# Design review: a minibinder against Prp

The target is the ribosomal processing cysteine protease Prp from Bacillota.

Target sequence: MIAAEFKQRKGTGIVEFSIKGHSGYSESGSDIVCAAVSSAAYMAANTITDVIGAKPEIDLSDGFLVLKLSLQDALKCSVITEGLKLHVLALSEQYQNFIKVKISEV

Starting binder sequence: SKEAEKAYRAAVAVIASALAANAANLVRKFPKKKVEKRLASYQKRLADARKHLKENRGKKEYSPEDELSDEGLIEINRKVVAALEKVVAEM

Predicted structure:
Amino acid sequence: MIAAEFKQRKGTGIVEFSIKGHSGYSESGSDIVCAAVSSAAYMAANTITDVIGAKPEIDLSDGFLVLKLSLQDALKCSVITEGLKLHVLALSEQYQNFIKVKISEV
Amino acid sequence: SKEAEKAYRAAVAVIASALAANAANLVRKFPKKKVEKRLASYQKRLADARKHLKENRGKKEYSPEDELSDEGLIEINRKVVAALEKVVAEM
Repeated sequence: MIAAEFKQRKGTGIVEFSIKGHSGYSESGSDIVCAAVSSAAYMAANTITDVIGAKPEIDLSDGFLVLKLSLQDALKCSVITEGLKLHVLALSEQYQNFIKVKISEV
Repeated sequence: SKEAEKAYRAAVAVIASALAANAANLVRKFPKKKVEKRLASYQKRLADARKHLKENRGKKEYSPEDELSDEGLIEINRKVVAALEKVVAEM
């Protein structure tokens, strides 16, 4: 099971996303799905930092990824962060038993 | 089936390579100590997956699909570990 969370703010867009993955040894086939979600999240983080040039707060501890954006940077990054959300939601429709998505207002 | 196993291993190889490349690119932006901590997390995942395979191999309830899944998990984490080790060595 991989848990994806998107925190969004009205008028701004996504200000935080996180990917927490526990592909347990008992969940056959979850390894590929978790790797796909993680790879997409890392690609979004690389785009934010290397292509857009924003300065997110990134936490990589405990085998998960949390990325936080200032309100100004959230606006600048809306294309990639909304794209990541759409991507993960599409995967969750295909792999409902392996991906849980939470979207919250902050 | 044998064709399904081959397809699964091919998919694992591709995804493991993509994840390893993207993870390595991201961690280069961080201090060496943070990269080492992230590396340790993946090393633990790899060790746990290897232990699980070793402890269950040959048991009746451990199916060929379970073994294939553990092998995939090992390969994914092994490639990430190798990539992060290279980053640390360059720092």

Structures and outcomes alike come from computation, with no experiment behind any verdict.

## Along the binder's helices

Step 1 changes the binder's Glu65 to Asp, and the binder is predicted to grip the target about the same. Either acid at this helix 3 position only grazes the target's Ser28, so shortening the side chain has little to disturb. The starting sequence remains the working design, which is replaced only when a variant ranks above it.

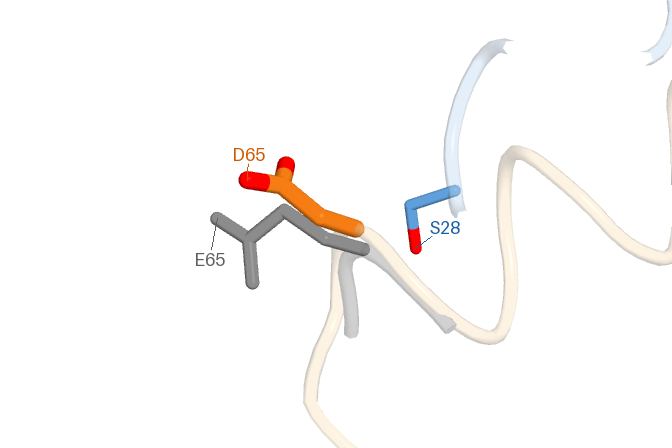
Glu65 to Asp near the target's Ser28, with the old side chain gray, the new one orange and the target blue. Throughout, dashed lines are the polar contacts of just the one model drawn; the text follows the consensus of the predictions, so the two can differ.

Step 2 changes Ile76 to Tyr, and the computed verdict is destabilizing for binding. Ile76, on helix 3, rests against the target's Ala35, while the tyrosine variant cannot be placed reliably. The large ring may not fit where a compact aliphatic group sits, but there are no dependable new contacts to confirm that. Ile76 stays.

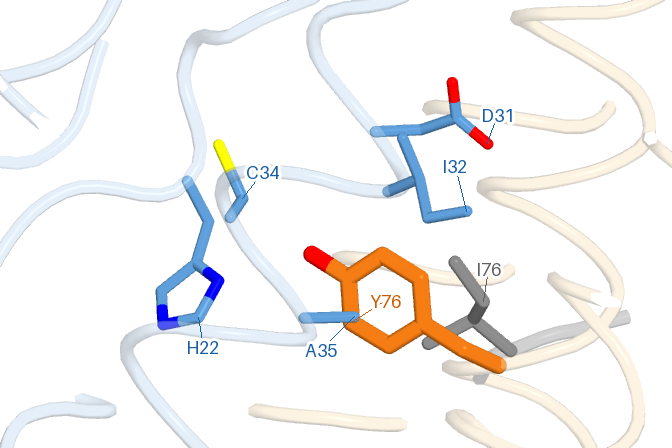
Ile76 to Tyr, with the target's Asp31, Ile32 and Ala35.

Step 3 sets Ile15 to Arg against the working design, and the two are predicted to bind about equally. On helix 1, isoleucine meets the target's Ala35. Arginine lies against the target's Ile32 and Ala36 instead, and the binder's Tyr8 loses its contact with Ile32. Arginine's long hydrocarbon stem probably stands in for isoleucine, trading one patch of packing for another. The change is not kept.

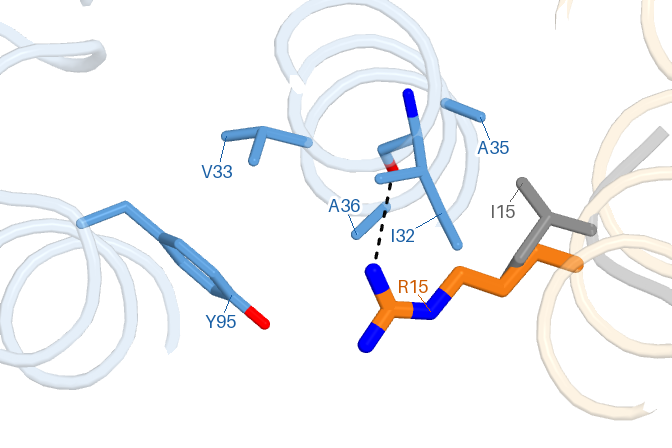
Ile15 to Arg, with the target's Ile32, Ala35 and Ala36.

Following Arg45 to Phe in step 4, the binder is expected to hold the target about as tightly as before. Arg45, on helix 2, only brushes the target's Gly63, and phenylalanine finds no lasting partner. Elsewhere, the binder's Leu73 gains a backbone hydrogen bond to the target's Asp31, with no evident benefit. Arg45 stays.

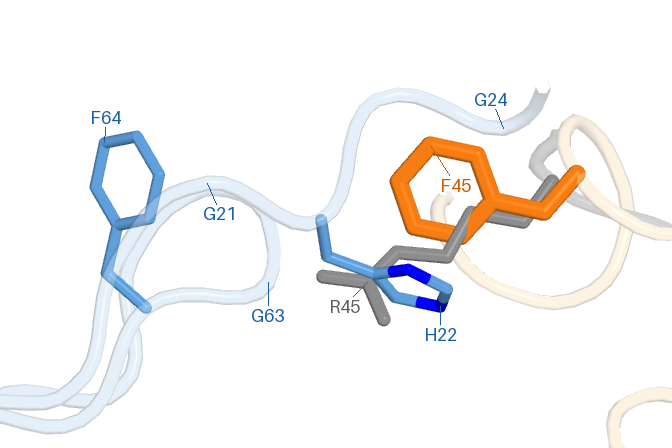
Arg45 to Phe, with the target's His22, Gly63 and Phe64.

When step 5 introduces Leu19 to Phe, the modelled complex is about as tight as before. Both side chains reach from helix 1 to the target's Ala35, Ser38, Ser39 and Tyr42, so this surface seems to accept either hydrophobic shape. The binder's Arg45 gains a salt bridge to the target's Asp62, while its Arg38 loses a hydrogen bond to the backbone of the target's Phe64. Leu19 stays.

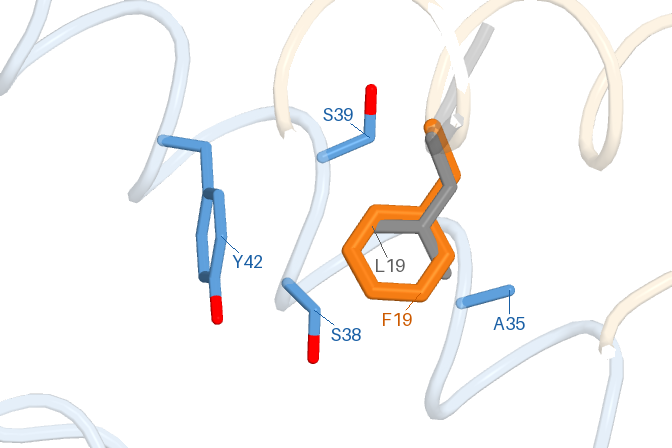
Leu19 to Phe, with the target's Ala35, Ser38, Ser39 and Tyr42.

## Helix 1 and the edges of the interface

If Leu26 is changed to Val, as in step 6, predicted binding goes down. Leucine extends from helix 1 into a hydrophobic patch formed by the target's Tyr42, Ala45 and Leu60. Valine keeps Tyr42 and Leu60 but misses Ala45, and the binder's Lys29 loses its hydrogen bond to the target's Asn46. The shorter side chain probably leaves the patch underfilled, and Leu26 is retained.

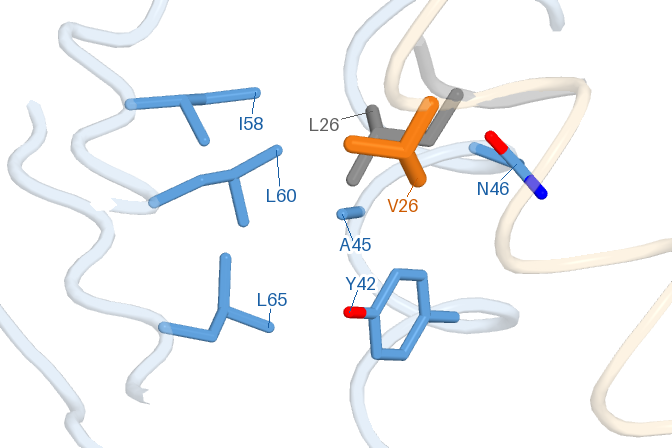
Leu26 to Val, with the target's Tyr42, Ala45 and Leu60.

With Ala18 to Leu in step 7, the binder is predicted to grip the target less well. Ala18, on helix 1, makes only glancing contact with the target's Ser39, and the leucine variant has no trustworthy bound arrangement. Light contact need not mean spare room, and leucine may crowd the facing helices. Alanine stays.

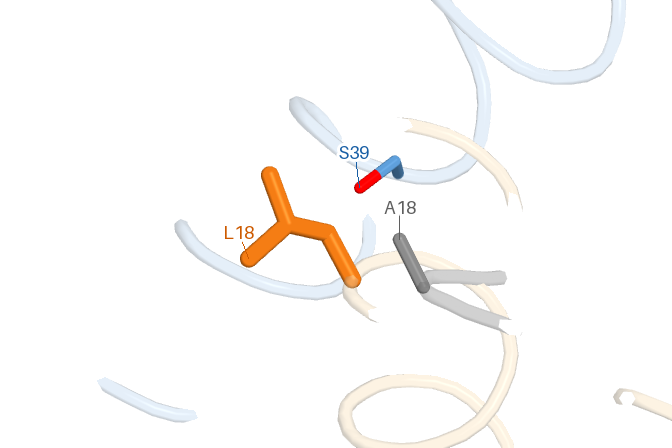
Ala18 to Leu beside the target's Ser39.

Step 8 changes Leu26 to Ser, and the computed verdict is strongly destabilizing for binding. Leucine's packing with the target's Tyr42, Ala45 and Leu60 gives way to a complex whose geometry is uncertain. Serine is both small and polar, so its larger penalty compared with valine suggests that this patch needs hydrophobic bulk as well as reach. The change is dropped.

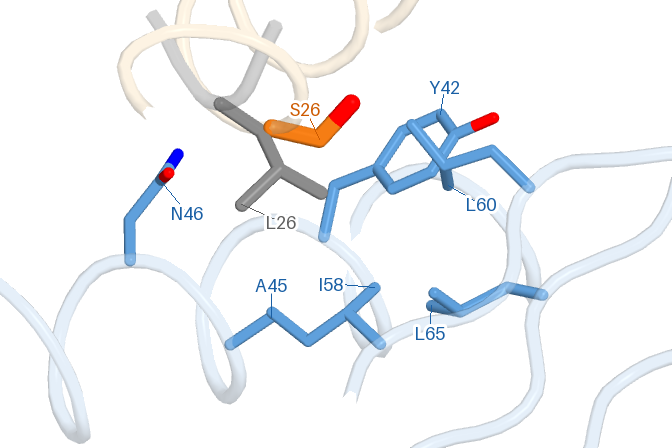
Leu26 to Ser, laid onto the working design's pose, with the target's Tyr42, Ala45 and Leu60.

Step 9 compares Val12 to Leu with the working design, and predicted binding is much the same. Both residues lean from helix 1 onto the target's Ile32, and the binder's Tyr8 picks up contact with the target's Asp31. Valine apparently covers Ile32 well enough already, and it stays.

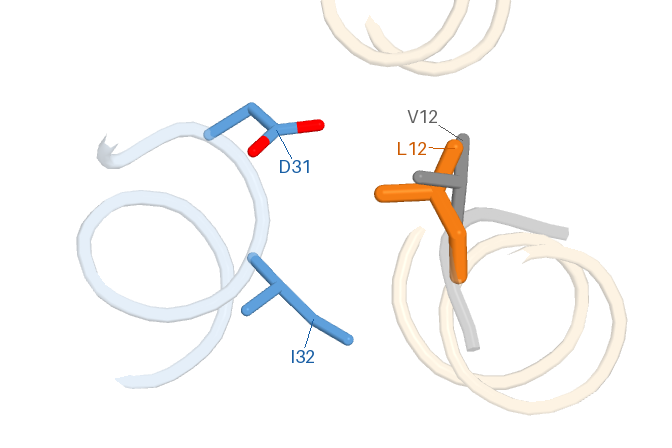
Val12 to Leu, with the target's Asp31 and Ile32.

Following Ala18 to Val in step 10, the binder is expected to bind less tightly. Valine skims the target's Ser39 just as alanine does, and the binder's Ile15 even gains contact with the target's Ala36, so the contacts do not explain the loss. Since leucine also fares worse, position 18 seems to prefer a small residue. Ala18 is kept.

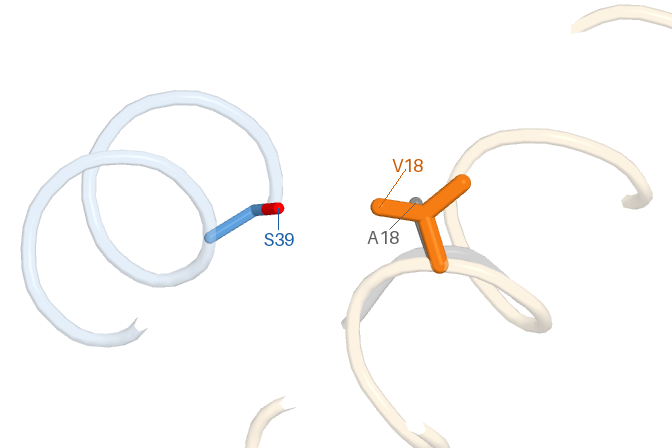
Ala18 to Val beside the target's Ser39.

When step 11 introduces Glu65 to Thr, the complex shows no real difference in predicted strength. Threonine, like glutamate, hardly reaches the target's Ser28. The binder's Lys29 loses its hydrogen bond to the target's Asn46 at no apparent cost, which suggests that lost packing mattered more than this bond in step 6. Glu65 stays.

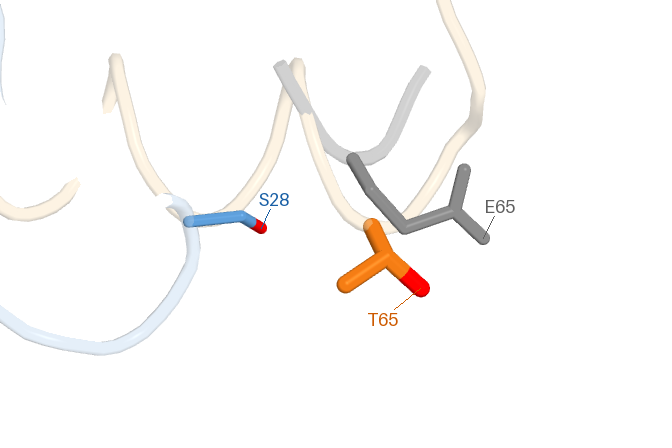
Glu65 to Thr near the target's Ser28.

If Ser41 is changed to Ala, as in step 12, predicted binding stays put. This helix 2 serine sits at the fringe of the target's Asp62 and Gly63, and alanine only brushes Asp62. The binder's Ile15 adds contact with the target's Ala36. The hydroxyl seems to contribute little in this design, and the change is not adopted.

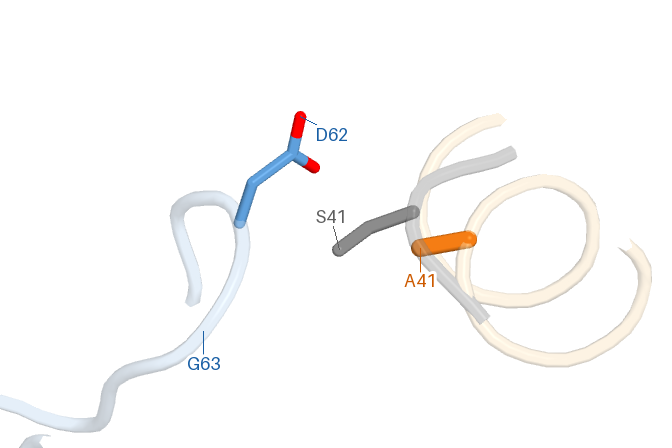
Ser41 to Ala, with the target's Asp62 and Gly63.

## Around the target's Tyr42 and Leu60

With Phe30 to Ile in step 13, the binder's predicted grip is about the same. From the loop after helix 1, phenylalanine covers Ile58 and Leu60 on a target strand, whereas isoleucine reaches only Leu60. Hydrophobic contact with Leu60 may be all this position needs. Phe30 stays.

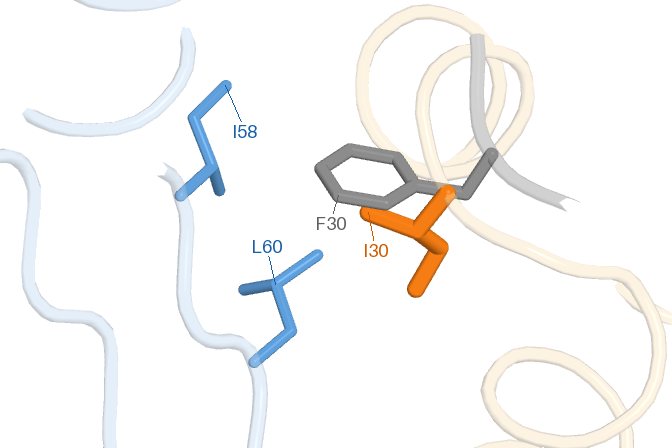
Phe30 to Ile, with the target's Ile58 and Leu60.

Step 14 changes Ala23 to Leu, and the computed verdict is stabilizing for binding. Both residues face the target's Tyr42 from helix 1, but leucine offers more nonpolar surface, and the binder's Asn22 now lies against that ring too. Better burial of the tyrosine probably outweighs what is lost: the hydrogen bond from the binder's Arg38 to the target's Phe64 backbone, and the contact of the binder's His52 with the target's Tyr25. Leu23 enters the working design.

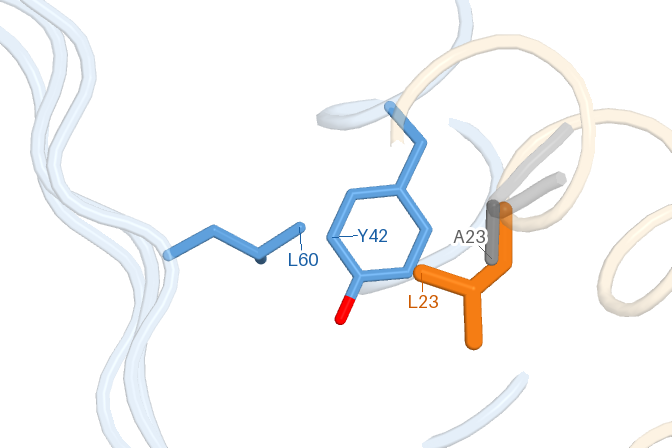
Ala23 to Leu, with the target's Tyr42 and Leu60.

Step 15 sets Arg38 to Ile against this new working design, and the variant is predicted to bind far more tightly. From helix 2, arginine touches the target's Leu60 and hydrogen bonds to its Tyr42 and its Ser61 backbone. Isoleucine gives up those bonds and nestles against Leu60 and Ser61.

The neighbouring contacts change as well. The binder's Leu23 now reaches the target's Leu60, its Lys34 hydrogen bonds to that residue's backbone, and its Asn25 replaces Lys29 as a hydrogen bond partner of the target's Asn46. A compact nonpolar group plausibly suits this hydrophobic patch better than a long charged one, which is costly to remove from water. Ile38 is carried forward with Leu23.

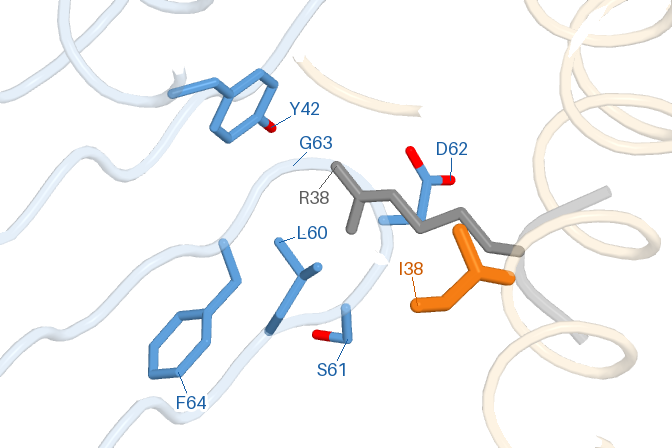
Arg38 to Ile, with the target's Tyr42, Leu60 and Ser61.

## Along the target's helix

Following Leu73 to Lys in step 16, the binder is expected to bind about as tightly as the working design. Both helix 3 side chains lie against the target's Asp31, and lysine adds a hydrogen bond to the backbone of the target's Ser26. That bond may do little more than replace one with water. Leu73 stays.

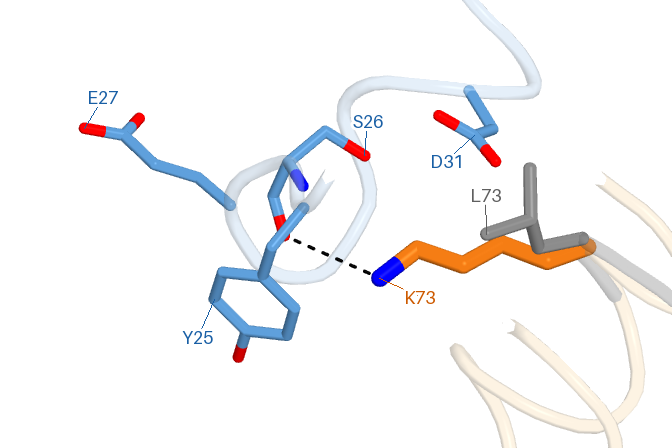
Leu73 to Lys, with the target's Ser26 and Asp31.

When step 17 introduces Asn22 to Glu, the modelled complex is far weaker. On helix 1, asparagine hydrogen bonds to the side chain and backbone of the target's Ser39, rests against its Tyr42 and Met43, and makes a backbone hydrogen bond to its Asn46. Glutamate keeps only a faint contact with Ser39. The binder shifts, so that its Leu23 leaves the target's Leu60 and its Leu26 loses the target's Ala45 and Asn46.

Asparagine's amide can both donate and accept hydrogen bonds, whereas the longer, charged glutamate side chain can only accept them. That mismatch probably disrupts a closely fitted site. Asn22 is retained.

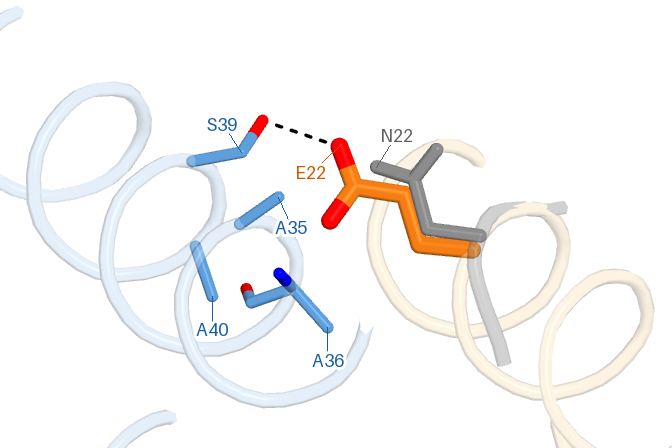
Asn22 to Glu, with the old binder laid onto the new pose, near the target's Ala36, Ser39 and Ala40.

If Ile15 is changed to Val, as in step 18, predicted binding holds level. Isoleucine in the working design contacts the target's Ile32 and Ala35, and valine keeps both and adds Ala36. The binder's Arg45 stops packing against the target's Asp62. The smaller branched side chain seems to serve equally well, and Ile15 stays.

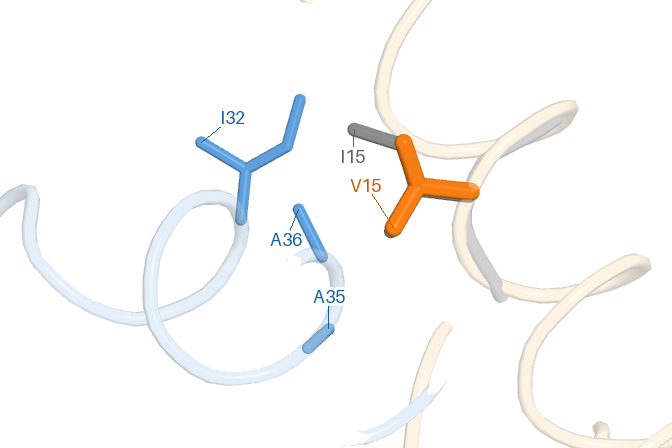
Ile15 to Val, with the target's Ile32, Ala35 and Ala36.

With Ile15 to Phe in step 19, the binder is predicted to grip the target far worse. Where isoleucine sits against the target's Ile32 and Ala35, phenylalanine scarcely meets either. Size alone is an unlikely cause, since arginine is tolerated in the starting design. More likely, a rigid ring cannot settle onto this surface as compact or flexible chains can. The change is dropped.

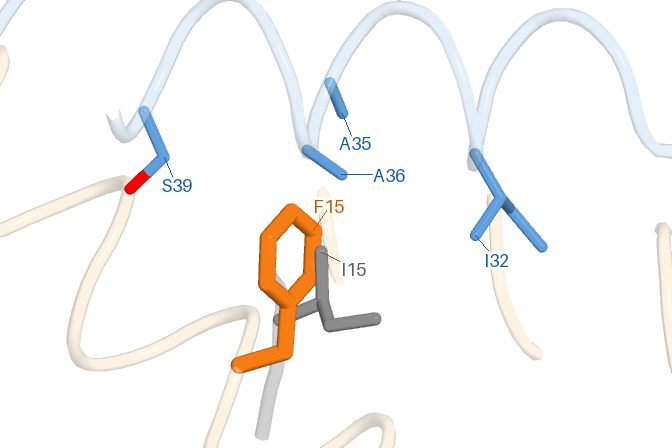
Ile15 to Phe, with the target's Ile32, Ala35, Ala36 and Ser39.

## The interface as a whole

The best design carries Ala23 to Leu and Arg38 to Ile. It is predicted to bind far better than the start, and its interface is modelled with confidence.

Final binder sequence: SKEAEKAYRAAVAVIASALAANLANLVRKFPKKKVEKILASYQKRLADARKHLKENRGKKEYSPEDELSDEGLIEINRKVVAALEKVVAEM

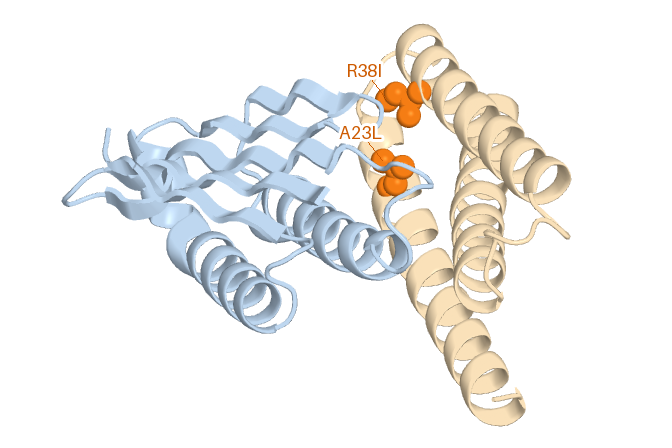
The final complex, with the target pale blue, the binder pale orange and the changed side chains, Leu23 and Ile38, as orange spheres.

The predictions favor a hydrophobic cluster around the target's Tyr42, Ala45 and Leu60, built from leucines at binder positions 23 and 26 and isoleucine at 38, with phenylalanine or isoleucine at 30. Beside it, they favor asparagine at 22 to pair with the target's Ser39. Packing continues along the target's helix with leucine or phenylalanine at binder position 19, isoleucine or valine at 15, and valine or leucine at 12, while alanine suits 18 and isoleucine suits 76.

The changes tried at binder positions 41, 45, 65 and 73 make little predicted difference. Ser41 and Arg45, however, are varied only in the starting design, and both engage the target's Asp62 in the final one, so their tolerance may not carry over.

The predictions argue against a shorter or polar residue at binder position 26, glutamate at 22, enlarging the alanine at 18, an aromatic ring at 15 or 76, and a return to alanine at 23 or arginine at 38.